A binder for this site on the STAS/SEC14 domain-containing protein from Flammeovirga has to cover aromatic and aliphatic side chains interspersed with charged ones. Burying the nonpolar groups releases water favorably, but burying a charge without a partner is costly. The starting design is an 87-residue minibinder that approaches this mixed surface mainly with its second and fourth helices.

Target sequence: MYSQKLSEGSCYSILWDNQLEILKVIFQLDSQIIKNDFKKNFVSQIETIASKKPKKVIIDNNQQQHEIIQDLQWWMNVQYAEVFHNAKTQKLAWIVSNDFLQKYLLYNMITPEQLEGLLKTHYFSKEFDAIEWLKL

Starting binder: MEEEEEKELLIKLIMEEMERAIKKSGNTEFTKEFKEETLEKIKKQTEELNLESLKILLKALKKARGMDPQDFFFFYGVLYNKLKDNQ

Predicted starting complex, target first:
């Protein structure tokens, strides 16, 4: 169970589990989001990750339905790749919808071998499964 | 071809792959600034790579053309950082 909220903005929360040493990013979209607020929130999220330097991370995208997040996930992923590399993060679990997971399984076979020995990533539809994988 | 000329060609080709991928992410006025910012950042990152790294990167990006934009840009970032650290 997550024991600490490390940061919070209008569209996200970052939680930390002291026992498991897992950082969790949750996207929460209960209000209108303008472009500048989104960038500020994301910069703050990245700064928190950079400061905490987590080895194990969950990004929970399953609760997000806002078009702005879907449209900008690629942009966020550019920043994530850099911050997790600099933090020396070892495992990254993505919580995604079942629909996305089915699509990913169809295309996973084209992942290049050049990613071996780097940040291990995996997609899940359930947080329980993600936590069990992160413990390995 | 001289090394600098070959690097300039490879950088151009890599940026063409990134531009192709970013077109798939939709094209609204809201996202335009993010696309321009990202392409500029990626160009600067790609220009830091040596010739061997550029060859590896381009080959990998061509194989990854089937990825959705979110995975494609994450893949670029992970690979770029690995190549940068190893050169």

All structures here are predictions, and every verdict on binding is computed from them, not measured. Each step makes one swap in the baseline, the best design up to that point.

## Step 1: Phe34→Lys

Binder Phe34, in helix 2, lies against target Lys35, Phe38, Lys39, Leu72, Trp74 and Trp75. With lysine in its place, predicted affinity falls sharply, and the swap is discarded. Lysine keeps only the tryptophans, the pose shifts, and binder Glu33 loses its salt bridges. A flexible, charged chain is probably a poor filling for a hydrophobic patch flanked by lysines.

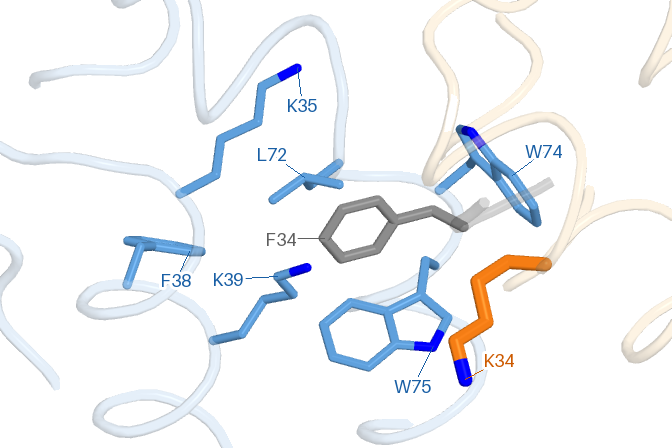
Binder Phe34→Lys, with the old side chain gray, the new one orange, and target residues including Phe38, Leu72, Trp74 and Trp75 blue. Each close-up shows one of several predicted models, with close polar atoms joined by dashes; only those that persist from model to model count as bonds in the text.

## Step 2: Lys41→Leu

Further along helix 2, binder Lys41 touches target Val78, hydrogen-bonds to Gln79 and forms a salt bridge with Glu82. Leucine is predicted to be tolerated, without gain, so lysine stays. The new residue only grazes Val78 and Gln79, suggesting that the lost polar links contribute little net energy, as is common where water competes for them.

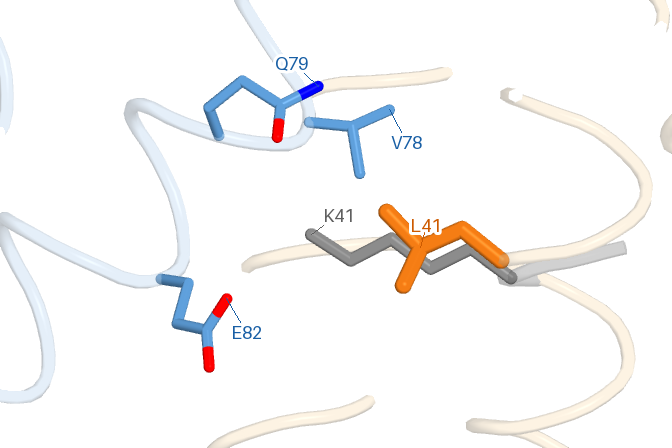
Binder Lys41→Leu beside target Val78, Gln79 and Glu82.

## Step 3: Ile22→Leu

Binder Ile22 reaches from helix 1 to target Trp74. The leucine variant is predicted to bind better and becomes the baseline. It touches the same tryptophan, while binder Ser25 draws away from the ring. The contacts offer no clear explanation, though leucine's different branching and greater helix propensity may help.

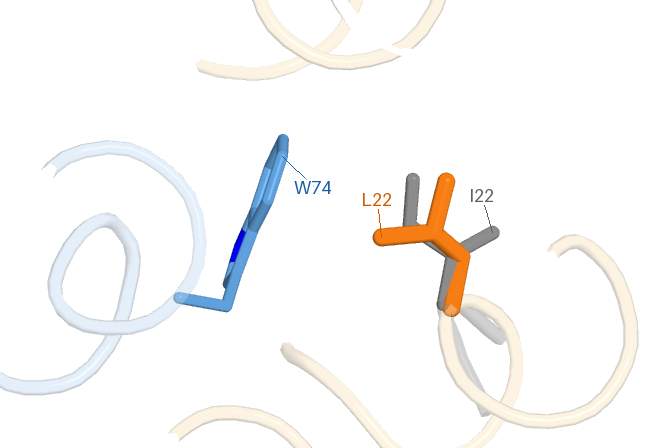
Binder Ile22→Leu beside target Trp74.

## Step 4: Ser25→Phe

In the loop after helix 1, binder Ser25 now only brushes target Trp74. Phenylalanine leaves computed binding essentially unchanged and is not kept. Its ring does meet Trp74, but binder Thr31 loses target Leu72, so one contact may simply replace another.

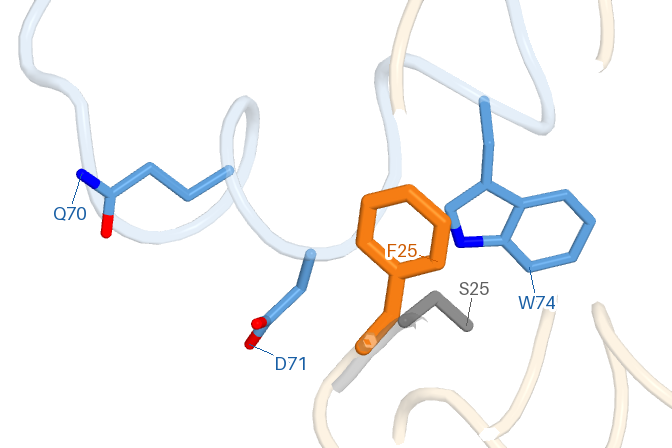
Binder Ser25→Phe near target Gln70, Asp71 and Trp74.

## Step 5: Glu33→Asp

Binder Glu33, in helix 2, forms a salt bridge with target Lys35. When it is shortened to aspartate, computed binding goes up, and the swap is carried forward. Asp33 has no lasting contact with the target. The salt bridge therefore appears dispensable, although its loss does not explain the gain.

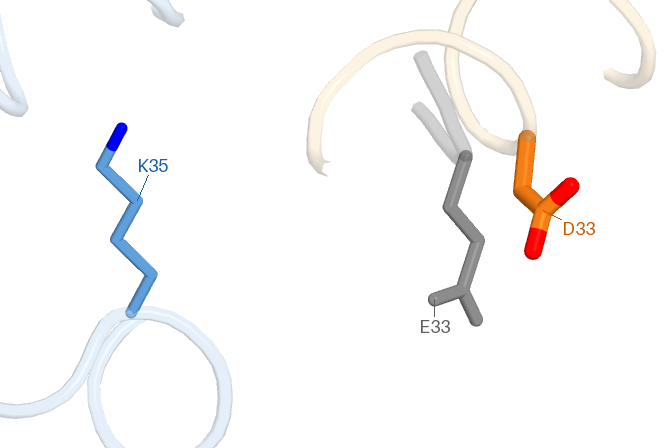
Binder Glu33→Asp near target Lys35.

## Step 6: Phe30→Ile

Binder Phe30, early in helix 2, rests on target Lys35 and Leu72. Isoleucine is expected to hurt, and the baseline stands. It retains Lys35 but trades Leu72 for target Asp71. That looks like a poorer match for a nonpolar residue, but one comparison cannot establish it as the cause.

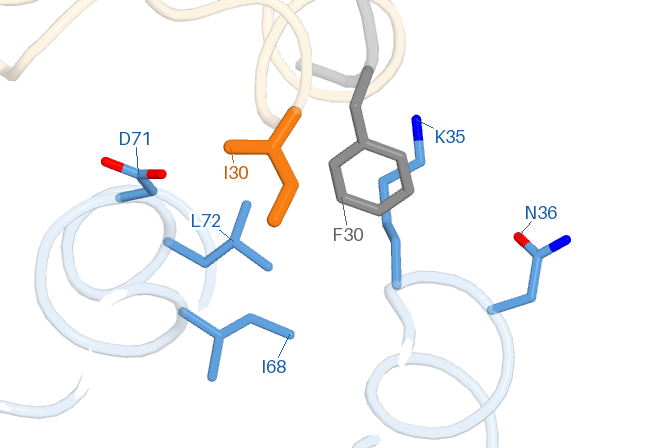
Binder Phe30→Ile among target Lys35, Asp71 and Leu72.

## Step 7: Lys82→Ala

In helix 4, binder Lys82 lies against target Leu115 and Leu118 and hydrogen-bonds to the backbone of Glu116. Predicted affinity rises with alanine, which enters the baseline. Ala82 keeps both leucines, and new contacts join binder Phe34 to target Phe38, binder Met67 to target Leu106, and binder Val78 to target Leu119. A small, uncharged side chain probably lets the helix settle closer to this leucine-rich loop, outweighing the lost hydrogen bond.

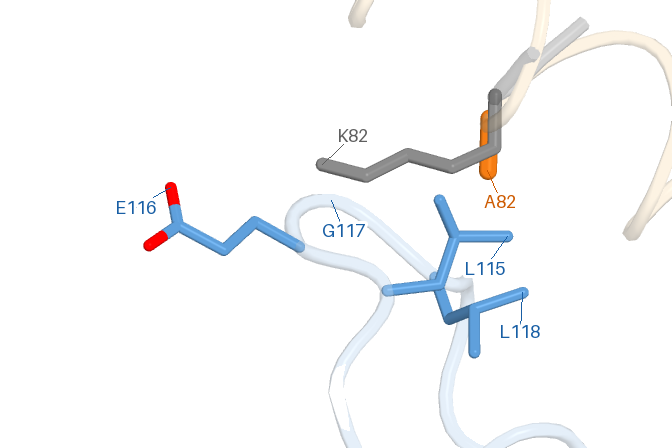
Binder Lys82→Ala beside the target loop from Leu115 to Leu118.

## Step 8: Asp85→Glu

Binder Asp85, a turn further along helix 4, hydrogen-bonds to target His85. Glutamate is predicted to be neutral and is not adopted. It preserves the bond and also leans on the histidine, so either length of acid seems to serve.

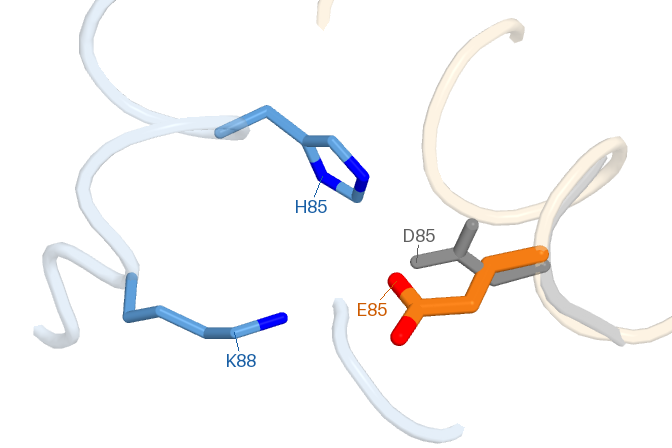
Binder Asp85→Glu near target His85 and Lys88.

## Step 9: Phe30→Gln

Glutamine replaces binder Phe30, whose ring still covers target Lys35 and Leu72. Computed binding holds level, and the baseline is unchanged. Gln30 makes only glancing contact with target Lys35 and Ile68, which suggests that the ring contributes little in this background.

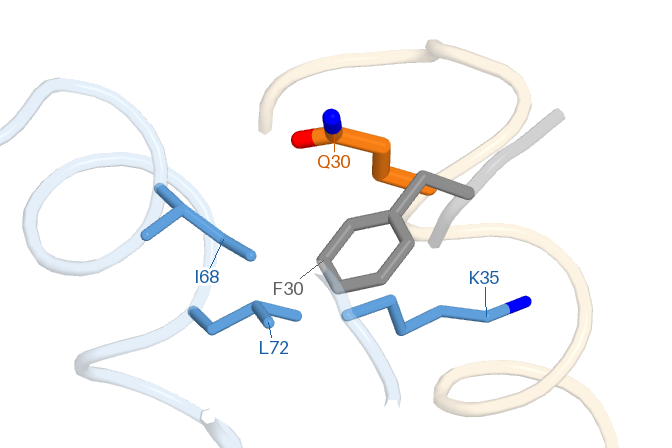
Binder Phe30→Gln near target Lys35, Ile68 and Leu72.

## Step 10: Phe30→Glu

This swap puts a negative charge where binder Phe30 meets target Lys35 and Leu72. It is expected neither to help nor to hurt, and is set aside. Glu30 hardly reaches Lys35 and forms no salt bridge, so its charge probably remains in water.

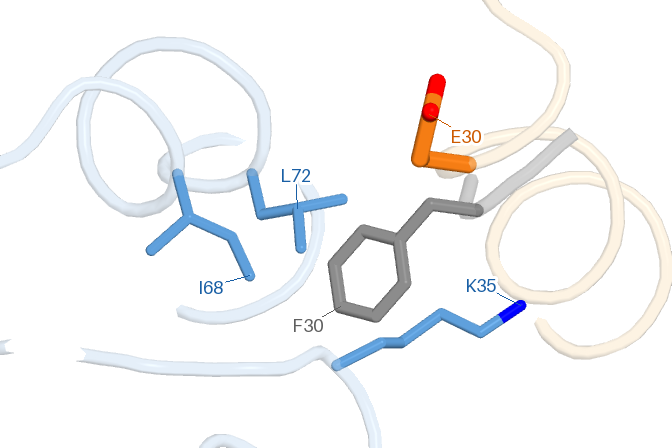
Binder Phe30→Glu near target Lys35, Ile68 and Leu72.

## Step 11: Phe34→Trp

Binder Phe34 now contacts target Phe38, Lys39, Leu72, Trp74 and Trp75. Tryptophan is predicted to bind about as well, so phenylalanine remains. The larger ring keeps all these partners except Phe38, while some surrounding contacts rearrange. Set beside the lysine result, this suggests that the patch needs a broad hydrophobic face but does not reward extra size.

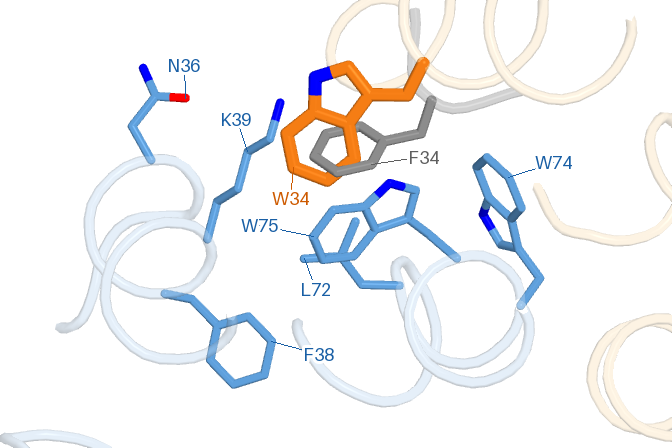
Binder Phe34→Trp among target Phe38, Lys39, Leu72, Trp74 and Trp75.

## Step 12: Ser25→Gln

Binder Ser25, at the fringe of target Trp74, becomes glutamine. Predicted affinity stays much the same, and serine is retained. Gln25 lies on Trp74 and hydrogen-bonds to the backbone of target Asp71, but binder Thr31 loses target Leu72 and binder Phe34 loses target Phe38. As with phenylalanine, gains in this loop may be offset along helix 2.

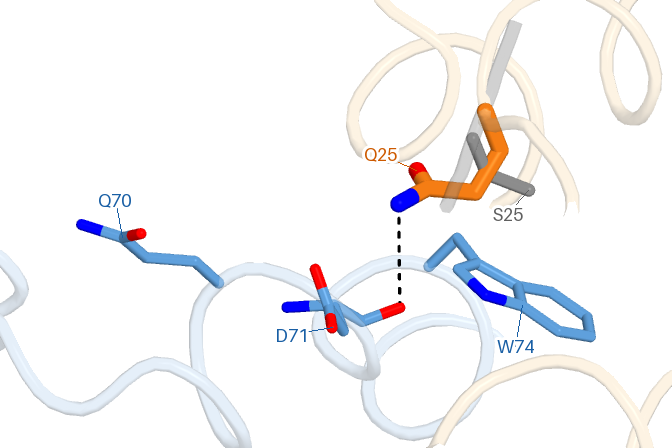
Binder Ser25→Gln near target Gln70, Asp71 and Trp74.

## Step 13: Phe30→Ile

Isoleucine again replaces binder Phe30 against target Lys35 and Leu72, now with Ala82 in the binder. This time the swap is predicted to be tolerated, though with no gain to carry forward. Ile30 touches Lys35 and makes a backbone hydrogen bond with it. The earlier penalty may depend on the background or reflect variation between predictions; it does not show a general need for phenylalanine.

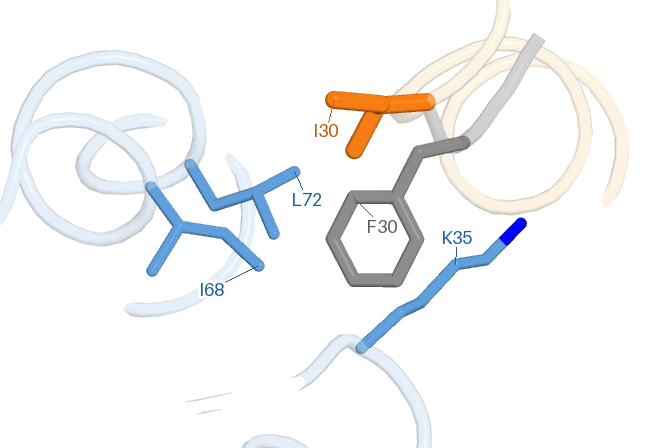
Binder Phe30→Ile near target Lys35, Ile68 and Leu72.

## Step 14: Lys35→Arg

The binder's own Lys35, in helix 2, lies along target Trp74. Arginine makes no appreciable difference to computed binding and is not kept. It meets the same ring, plausibly because both residues offer a long, positively charged chain that suits an aromatic face.

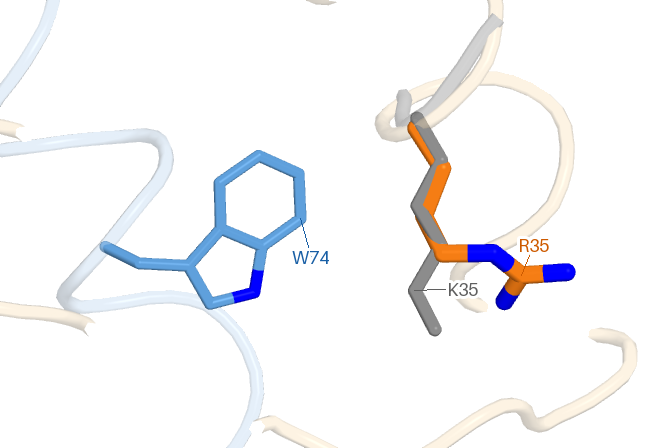
Binder Lys35→Arg beside target Trp74.

## Step 15: Phe74→Pro

Binder Phe74 projects from helix 4 among target Asn77, Tyr80, Ala81, Leu92, Trp94 and Thr121. Proline is predicted to be severely damaging and is rejected. The complex no longer has a reliable modelled arrangement, so new contacts cannot be assigned. Proline both removes the ring and lacks the backbone NH a helix needs; either could be responsible.

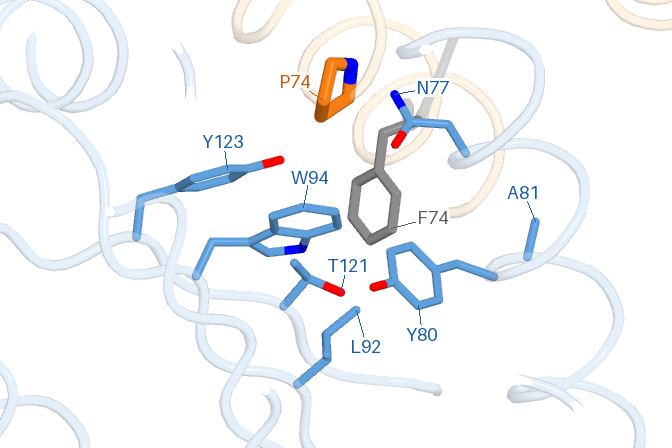
Binder Phe74→Pro with target Asn77, Tyr80, Ala81, Leu92, Trp94 and Thr121.

## Step 16: Gly77→Phe

Binder Gly77, in helix 4, sits just within reach of target Ala81. With phenylalanine, computed binding goes down, so glycine stays. The ring finds target Val78, but binder Phe34 loses target Phe38 and binder Lys41 loses its hydrogen bond to target Gln79. The added bulk probably nudges helix 2 out of place.

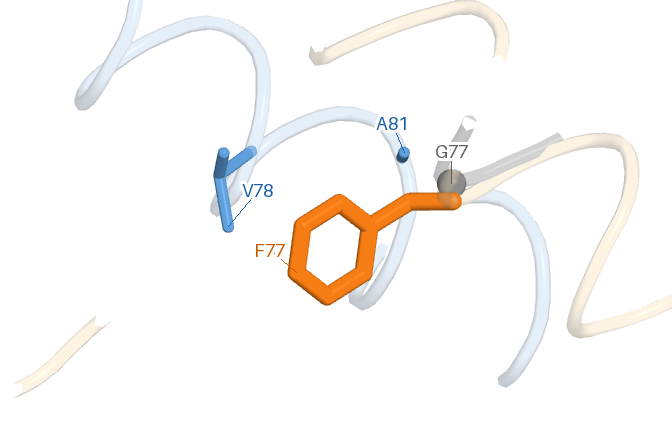
Binder Gly77→Phe beside target Val78 and Ala81.

## Step 17: Ala82→His

Binder Ala82 nestles against target Leu115 and Leu118. The histidine variant is predicted to bind far worse and is discarded. His82 keeps only Leu118, and binder Lys63, Asp71 and Val78 lose their links to target Ile110, Lys103 and Leu119, respectively. A rigid polar ring likely props this side of the interface open, consistent with alanine also being favored over lysine.

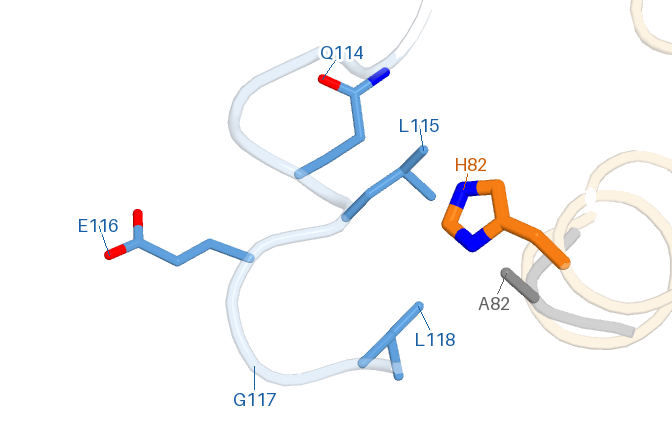
Binder Ala82→His beside the target loop from Gln114 to Leu118.

## What the target favors

The best design is the baseline reached in step 7, carrying Ile22→Leu, Glu33→Asp and Lys82→Ala. It is predicted to bind far better than the start, and its interface is modelled with confidence.

Final binder: MEEEEEKELLIKLIMEEMERALKKSGNTEFTKDFKEETLEKIKKQTEELNLESLKILLKALKKARGMDPQDFFFFYGVLYNALKDNQ

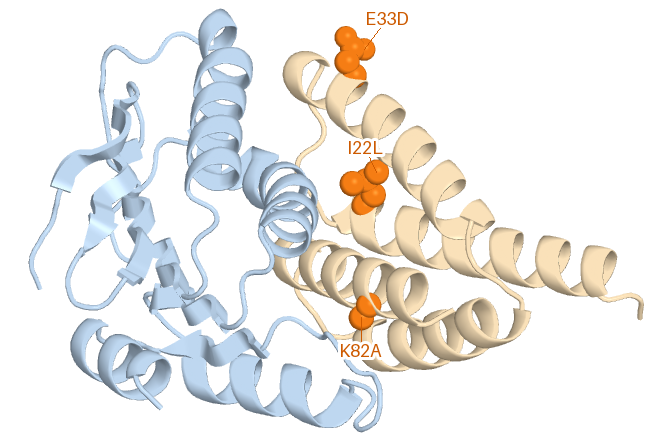
The final complex, with the target pale blue, the binder pale orange and the side chains that differ from the start as orange spheres.

The predictions favor an interface built on hydrophobic fit. Binder position 34 suits phenylalanine or tryptophan against target Leu72, Trp74 and Trp75, with leucine at binder position 22 also meeting Trp74. Binder Phe74, reaching target Tyr80, Leu92 and Trp94, appears to be a second anchor, although only proline is tested there. Helix 4 does best with small residues where it approaches the target closely: glycine at 77 and alanine at 82.

The surrounding positions are more permissive. Binder positions 25 and 30 accept varied chemistry in most comparisons, 35 takes lysine or arginine, and 85 takes either acid. The salt bridges from 33 and 41 appear expendable, and aspartate is preferred to glutamate at 33. The models argue against lysine at 34, proline at 74, a bulky ring at 77, and large polar side chains at 82.